The target is a DUF1828 domain-containing protein, and the sequence shown may represent a single domain of it. The binder is a nanobody (VHH) of 120 residues. Its site on the target combines a helical face, where hydrophobic and charged side chains lie close together, with a strand and loop near the N-terminus.

Target sequence: MSEDFKIETPYLPGEKGCRITWLFTDDEEKTLYLRHEDLVEIIEILDHGSTAKIEMEDGASSILVNSDSTDFFLAGQKSQKIETLALKIALKEFMKNNPDA

Starting nanobody: EVQLVESGGGVVQPGGSLRLSCAASGFTVSETIMYWYRQAAGIERELIAAILTSGSTEYVDSVKGRFTISRDNSENTMYLQMNSLRAEDTGLYYCATIDYSKPSINEDYWGQGTLVTVSS

Residues are numbered sequentially along each chain, without an antibody numbering scheme. All structures and binding outcomes here are computed rather than measured.

In the starting design, binder residues I33, Y35, A50, L52 and E58 surround target I89. Binder T53 and E58 engage nearby charged side chains, while CDR3 reaches the strand. Each variant is built from and compared with the reference, the best design so far, which is initially the starting nanobody.

## Variant 1: Y100G/P103G

In CDR3, Y100 rests against target F5 and A90 and forms a backbone hydrogen bond with I7, while P103 bonds through its backbone to K6. The computed binding call for Y100G/P103G is a gain, and this variant becomes the reference.

The pose shifts. G100 only grazes target E93, G103 only grazes F5, and binder L47 leaves target A86. These sparser contacts do not explain the gain, and neither mutation can be credited alone.

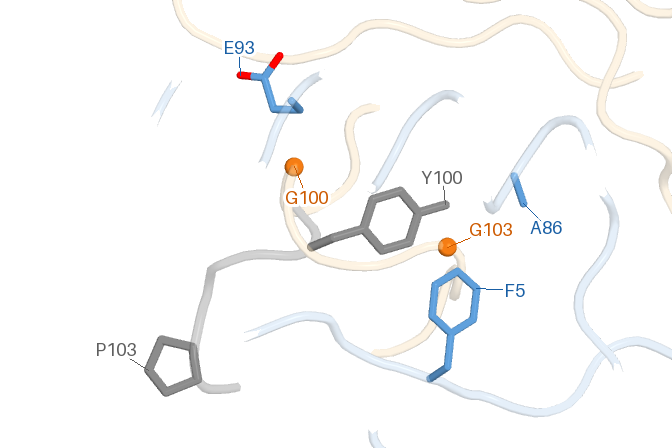
Y100G/P103G near target F5, A86 and E93, with the old binder laid onto the new pose, old side chains in gray, new ones in orange and target residues in blue. Dashes in these pictures mark polar contacts in a single prediction; the text follows the consensus of the predictions, so the two can differ.

## Variant 2: E58K

The binder is changed by E58K, replacing a CDR2 glutamate that lies against target K88 and I89 and forms salt bridges with K88 and K92. What follows for predicted binding is severe impairment.

No reliable pose emerges. The likely cause is charge reversal, which exchanges attraction to the target lysines for repulsion.

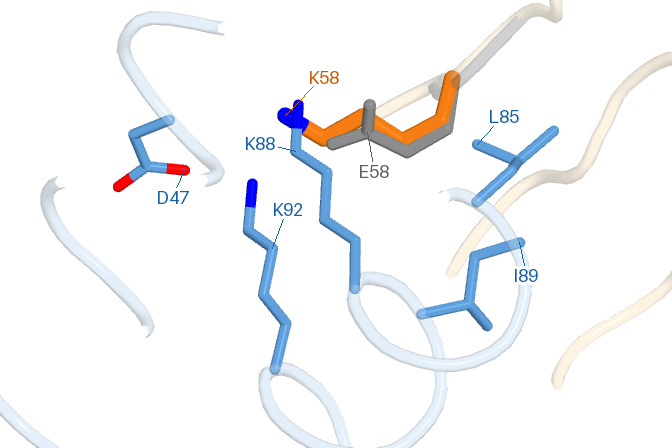
E58K laid onto the earlier pose, beside target D47, L85, K88, I89 and K92.

## Variant 3: G103P/D108L

G103P restores proline where glycine brushes target F5, and D108L replaces a CDR3 aspartate with no persistent target contact. In summary, G103P/D108L is a predicted setback.

P103 makes only marginal contact with target K6, and L108 finds no steady partner. Binder E58 also comes close to the like charge of target D47. These small differences offer no clear explanation.

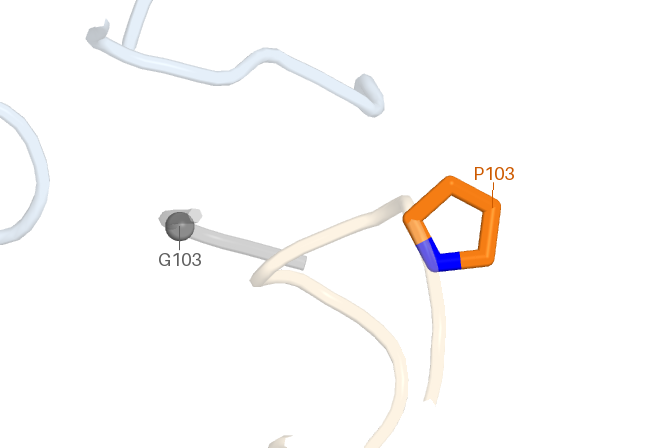
G103P with the old binder laid onto the new pose and no target residue near enough to draw.

## Variant 4: G103P/I105Y

Here G103P/I105Y is examined. In the reference, G103 brushes target F5, and I105, also in CDR3, has no steady target contact. Modelled binding is enhanced, and both mutations are carried forward.

P103 now lies against target K6 and E8 and pairs its backbone with I7. Y105 forms a backbone hydrogen bond with target F5 and contacts F5, I7, A90 and E93. Binder L47 regains target A86, and binder L52 reaches target E93. The aromatic ring plausibly bridges strand and helix, helping CDR3 settle, although its contribution is not separated from the proline's.

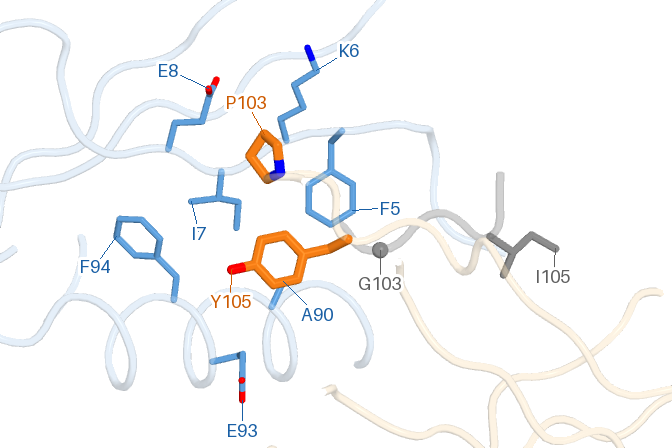
G103P/I105Y with target F5, K6, I7, E8, A90, E93 and F94, the old binder laid onto the new pose.

## Variant 5: L52R/Y59M

In CDR2, L52 contacts target I89, K92 and E93, whereas Y59 just reaches L85. The L52R/Y59M variant looks, in the prediction, like a far worse binder than the reference.

The complex cannot be modelled with confidence. Arginine may be poorly suited to a position between hydrophobic I89 and positive K92 on the target, but Y59M could also contribute.

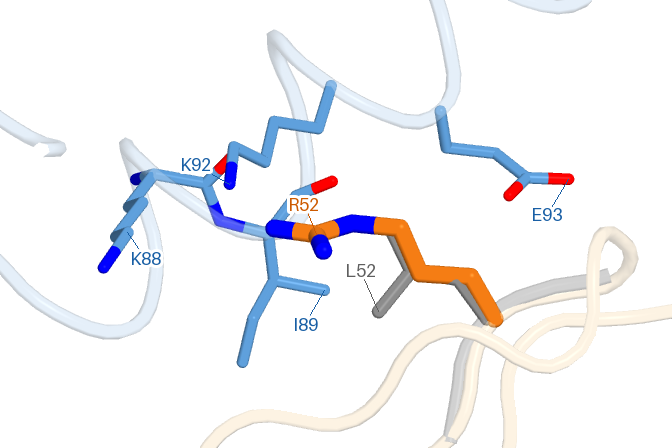
L52R laid onto the earlier pose, beside target K88, I89, K92 and E93.

## Variant 6: A50N/E58Y

A50, in CDR2, sits against target I89, and binder E58 pairs with target K88 and K92. The computed binding call for A50N/E58Y is a large loss.

There is no dependable pose to inspect. Asparagine probably crowds a small hydrophobic contact with a polar group, while tyrosine cannot form salt bridges. Either change might suffice.

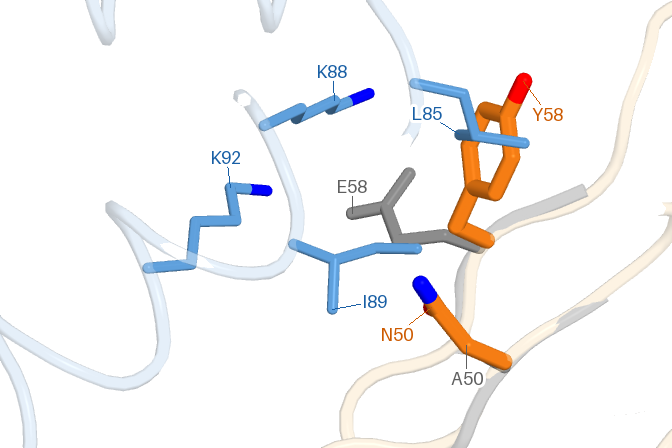
A50N/E58Y laid onto the earlier pose, beside target L85, K88, I89 and K92.

## Variant 7: E107P

The binder is changed by E107P, at a CDR3 position with no lasting target contact. What follows for predicted binding is enhancement, and this variant becomes the reference.

P107 has no steady contact either, but binder Y105 gains target F94, while binder L52 loses target E93. The benefit is probably indirect. Proline restricts the backbone and may hold the loop in a useful shape, although removing a negative charge could also matter.

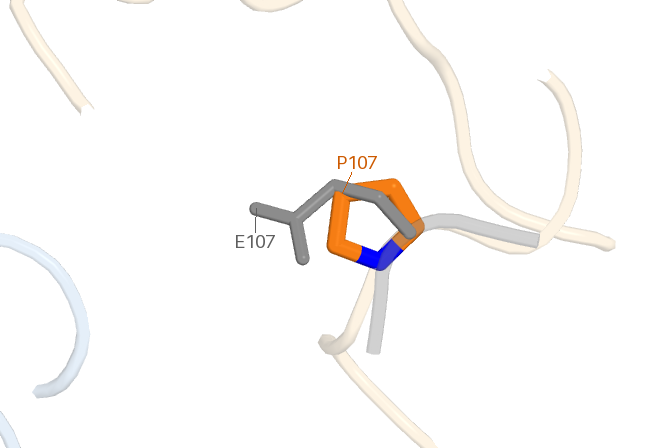
E107P, with no target residue near enough to draw.

## Variant 8: E58Y/N106V

E58Y removes the partner of target K88 and K92. N106V replaces a CDR3 asparagine that touches target D4 and F5 and hydrogen-bonds to the F5 backbone. In summary, the pair is a major predicted setback.

Y58 lies against target L85, K88 and I89, and V106 against F5, but the polar bonds at both positions disappear. Binder T53 also loses its backbone bond to target E93. Nonpolar contact apparently cannot replace these interactions.

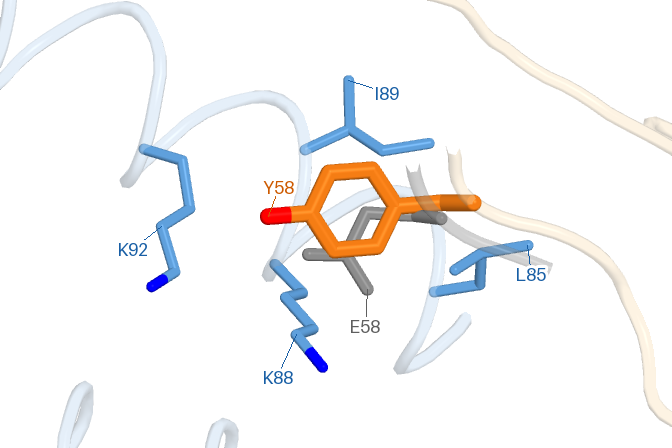
E58Y with target L85, K88, I89 and K92.

## Variant 9: L52S/Y105R

Here L52S/Y105R is examined. L52 contacts target I89 and K92, and Y105 spans target F5, I7, A90, E93 and F94. Modelled binding is greatly diminished.

S52 retains only I89. R105 keeps F5 and makes backbone bonds to D4 and F5, but leaves the helix. Binder S104 and N106 gain hydrogen bonds near the target's N-terminus, while binder P103 loses its bond to target I7. The added polar contacts seem a poor exchange for hydrophobic packing.

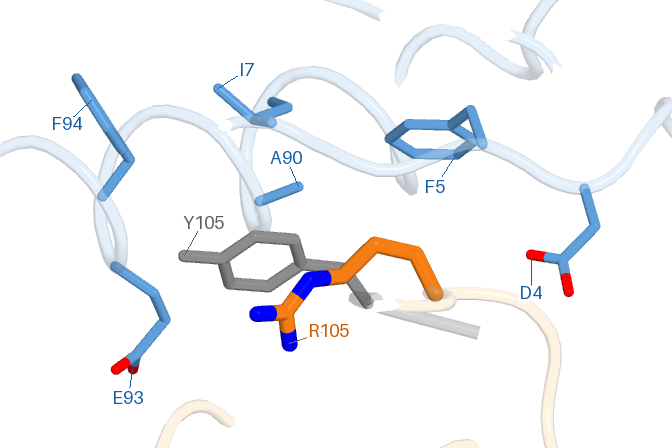
Y105R with target D4, F5, I7, A90, E93 and F94.

## Variant 10: I33K/T53H

I33, in CDR1, rests on target I89 and E93, and T53, in CDR2, hydrogen-bonds to target E93 and K96. The I33K/T53H variant is predicted to be a much worse binder than the reference.

Its placement is uncertain. Lysine may bring charge into the hydrophobic cluster, and histidine may not reproduce threonine's hydrogen-bonding geometry.

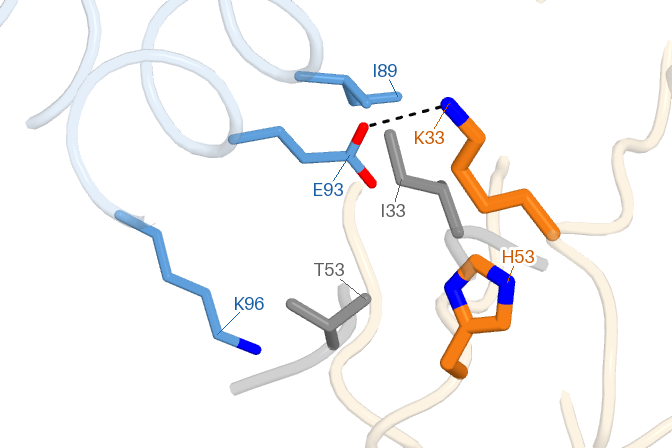
I33K/T53H with target I89, E93 and K96.

## Variant 11: A50D

Binder A50 presents only a methyl group to target I89. The computed binding call for A50D is a large loss.

No trustworthy pose is obtained. Burying a carboxylate against isoleucine would strip away its water without supplying a partner. Together with the earlier A50N variant, this suggests a position suited to a small, nonpolar residue.

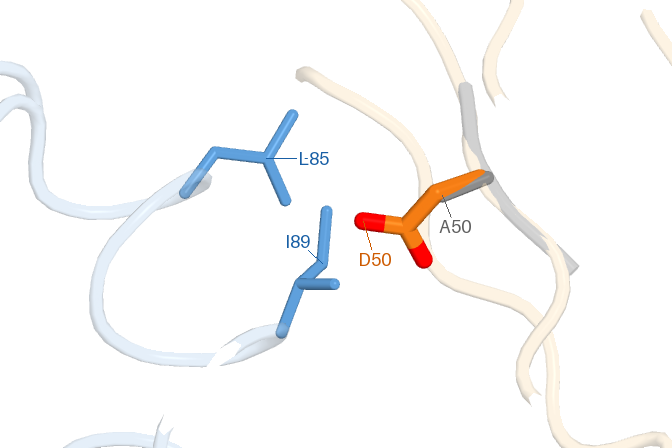
A50D laid onto the earlier pose, beside target L85 and I89.

## Variant 12: I33F/S54R

The binder is changed by I33F/S54R, where I33 meets target I89 and E93, and S54, in CDR2, meets target K96. What follows for predicted binding is severe impairment.

The binding geometry remains unresolved. Phenylalanine is hydrophobic but may be too bulky, and arginine may repel K96. The two effects cannot be separated.

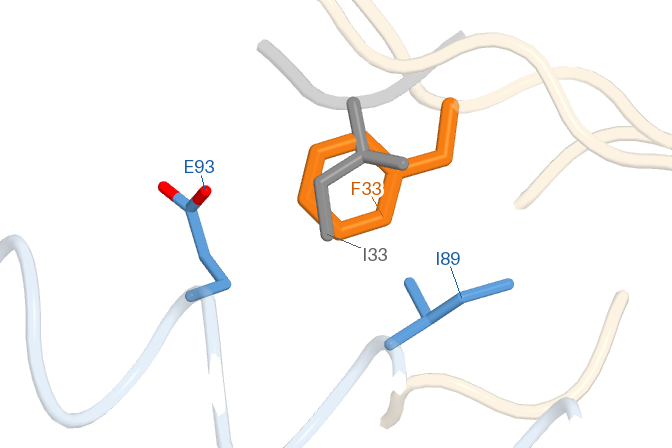
I33F with target I89 and E93.

## Variant 13: L52R/P103Y

L52R replaces the leucine against target I89 and K92, and P103Y the proline that contacts target K6 and E8 and bonds to I7. In summary, the pair is a major predicted setback.

R52 keeps the leucine's contacts but places positive charge beside K92. Y103 retains E8 and the backbone bond but loses K6, and binder Y105 loses target F94. Repulsion would fit both L52R variants, although neither isolates it.

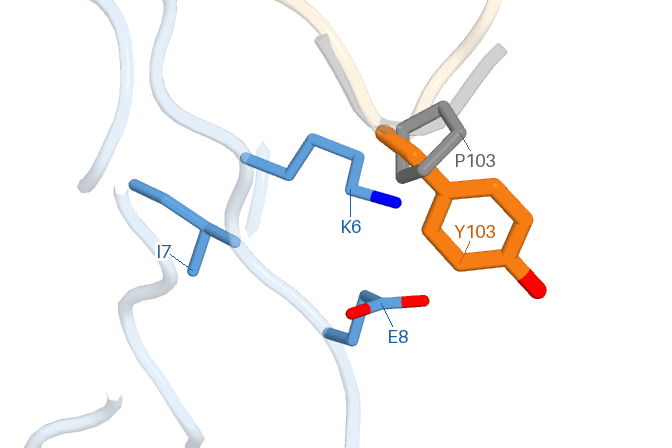
P103Y with target K6, I7 and E8.

## Variant 14: E58D/N106H

Here E58D/N106H is examined, shortening the acid paired with target K88 and K92 and replacing the asparagine bonded to target F5. Modelled binding is diminished.

D58 preserves the salt bridges. H106 hydrogen-bonds to target D4 but gives up F5, and binder Y35 loses target I89. Retained charge may explain why this loss is milder than in the other variants at position 58.

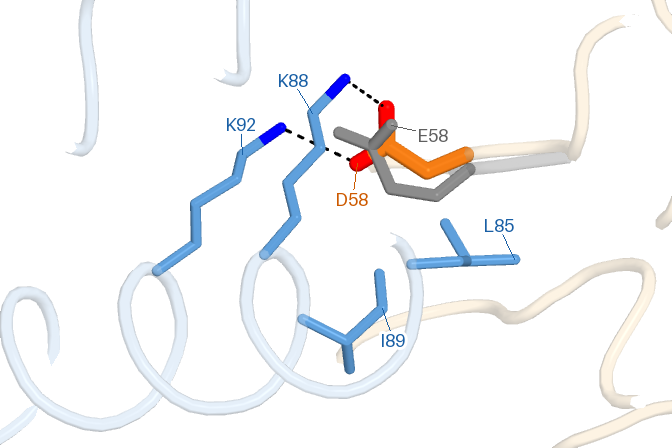
E58D with target L85, K88, I89 and K92.

## Variant 15: I33K/S104M

I33 contacts target I89 and E93, while S104, in CDR3, only skims target F5 and K6. The I33K/S104M variant looks, by computation, like a far worse binder than the reference.

K33 forms a salt bridge with E93, and M104 spreads across target D4, F5, K6 and L23. However, binder positions 33, 35, 50 and 52 all lose target I89. Disruption of this hydrophobic cluster probably outweighs the new contacts.

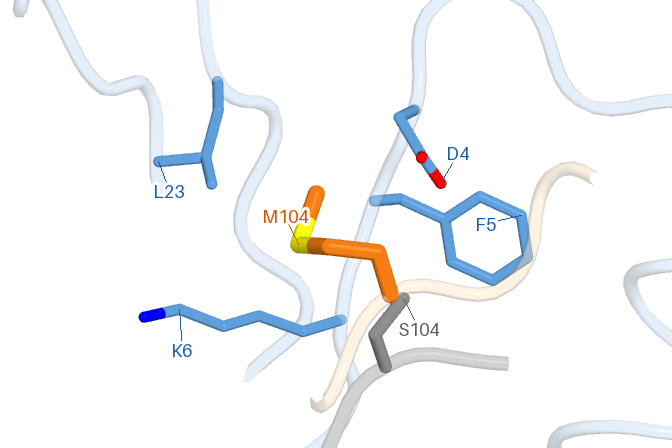
S104M with target D4, F5, K6 and L23.

## Variant 16: E58I/N106K

E58 pairs with target K88 and K92, and N106 holds the backbone of target F5. The computed binding call for E58I/N106K is a large loss.

I58 contacts target L85, K88 and I89 without salt bridges. K106 touches only target D4, and binder Y105 also loses F5. The variant probably suffers at both helix and strand.

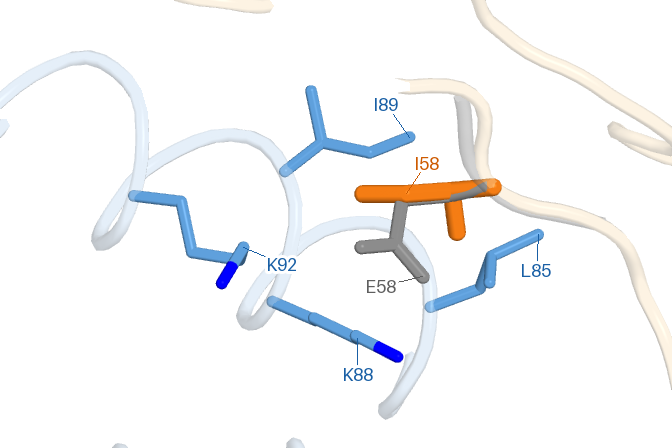
E58I with target L85, K88, I89 and K92.

## Variant 17: L52N

The binder is changed by L52N, placing an amide where leucine meets target I89 and K92. What follows for predicted binding is severe impairment.

N52 keeps only I89. Binder Y35 loses that residue, and binder P103 loses its backbone bond to target I7. Because asparagine and leucine are similar in size, this single mutation suggests that hydrophobicity matters here, consistent with the serine and arginine variants.

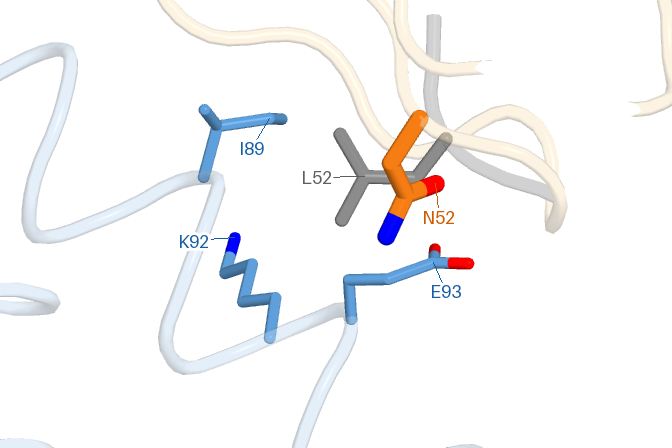
L52N with target I89, K92 and E93.

## Variant 18: T53K

T53K replaces a threonine that bonds to target E93 through its backbone and to E93 and K96 through its side chain. In summary, it is a major predicted setback.

K53 merely brushes target E93 and N97, and binder Y105 loses target E93 and F94. A nearby acid does not guarantee a salt bridge. As with histidine, the larger side chain probably cannot replace a closely positioned hydroxyl.

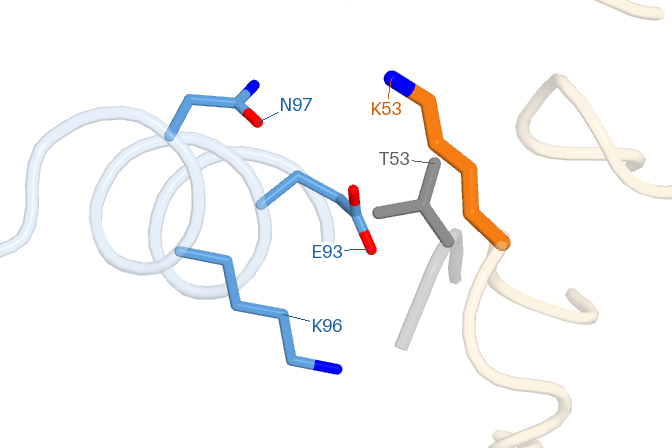
T53K with target E93, K96 and N97.

## What the target favors

The best design is variant 7, predicted to bind far better than the start. It carries Y100G/I105Y/E107P, with position 103 restored to proline.

Final nanobody: EVQLVESGGGVVQPGGSLRLSCAASGFTVSETIMYWYRQAAGIERELIAAILTSGSTEYVDSVKGRFTISRDNSENTMYLQMNSLRAEDTGLYYCATIDGSKPSYNPDYWGQGTLVTVSS

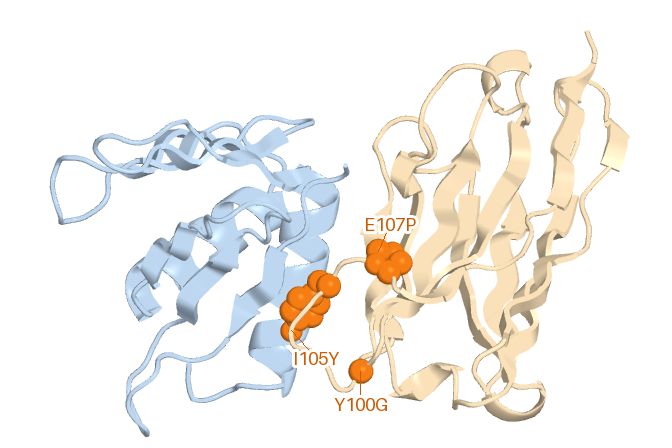
The whole final complex, with the target pale blue, the binder pale orange and side chains that differ from the start as orange spheres.

The predictions favor a close-fitting hydrophobic cluster around target I89, formed by binder I33, Y35, a small A50 and an aliphatic L52, with framework L47 covering target L85 and A86. At its border, they favor an acid at binder position 58, glutamate in the best design, for target K88 and K92, and threonine at 53 for target E93 and K96.

In CDR3, the favored combination has P103 paired with the target strand, an aromatic Y105 spanning strand and helix, and N106 bonded to the backbone of target F5. G100 and P107 accompany them and may act through loop shape.

The predictions argue against polar or charged replacements around target I89, possibly against extra bulk there, and against positive charge facing the target lysines. New peripheral contacts are not expected to compensate for losing the central packing or the polar bonds around it.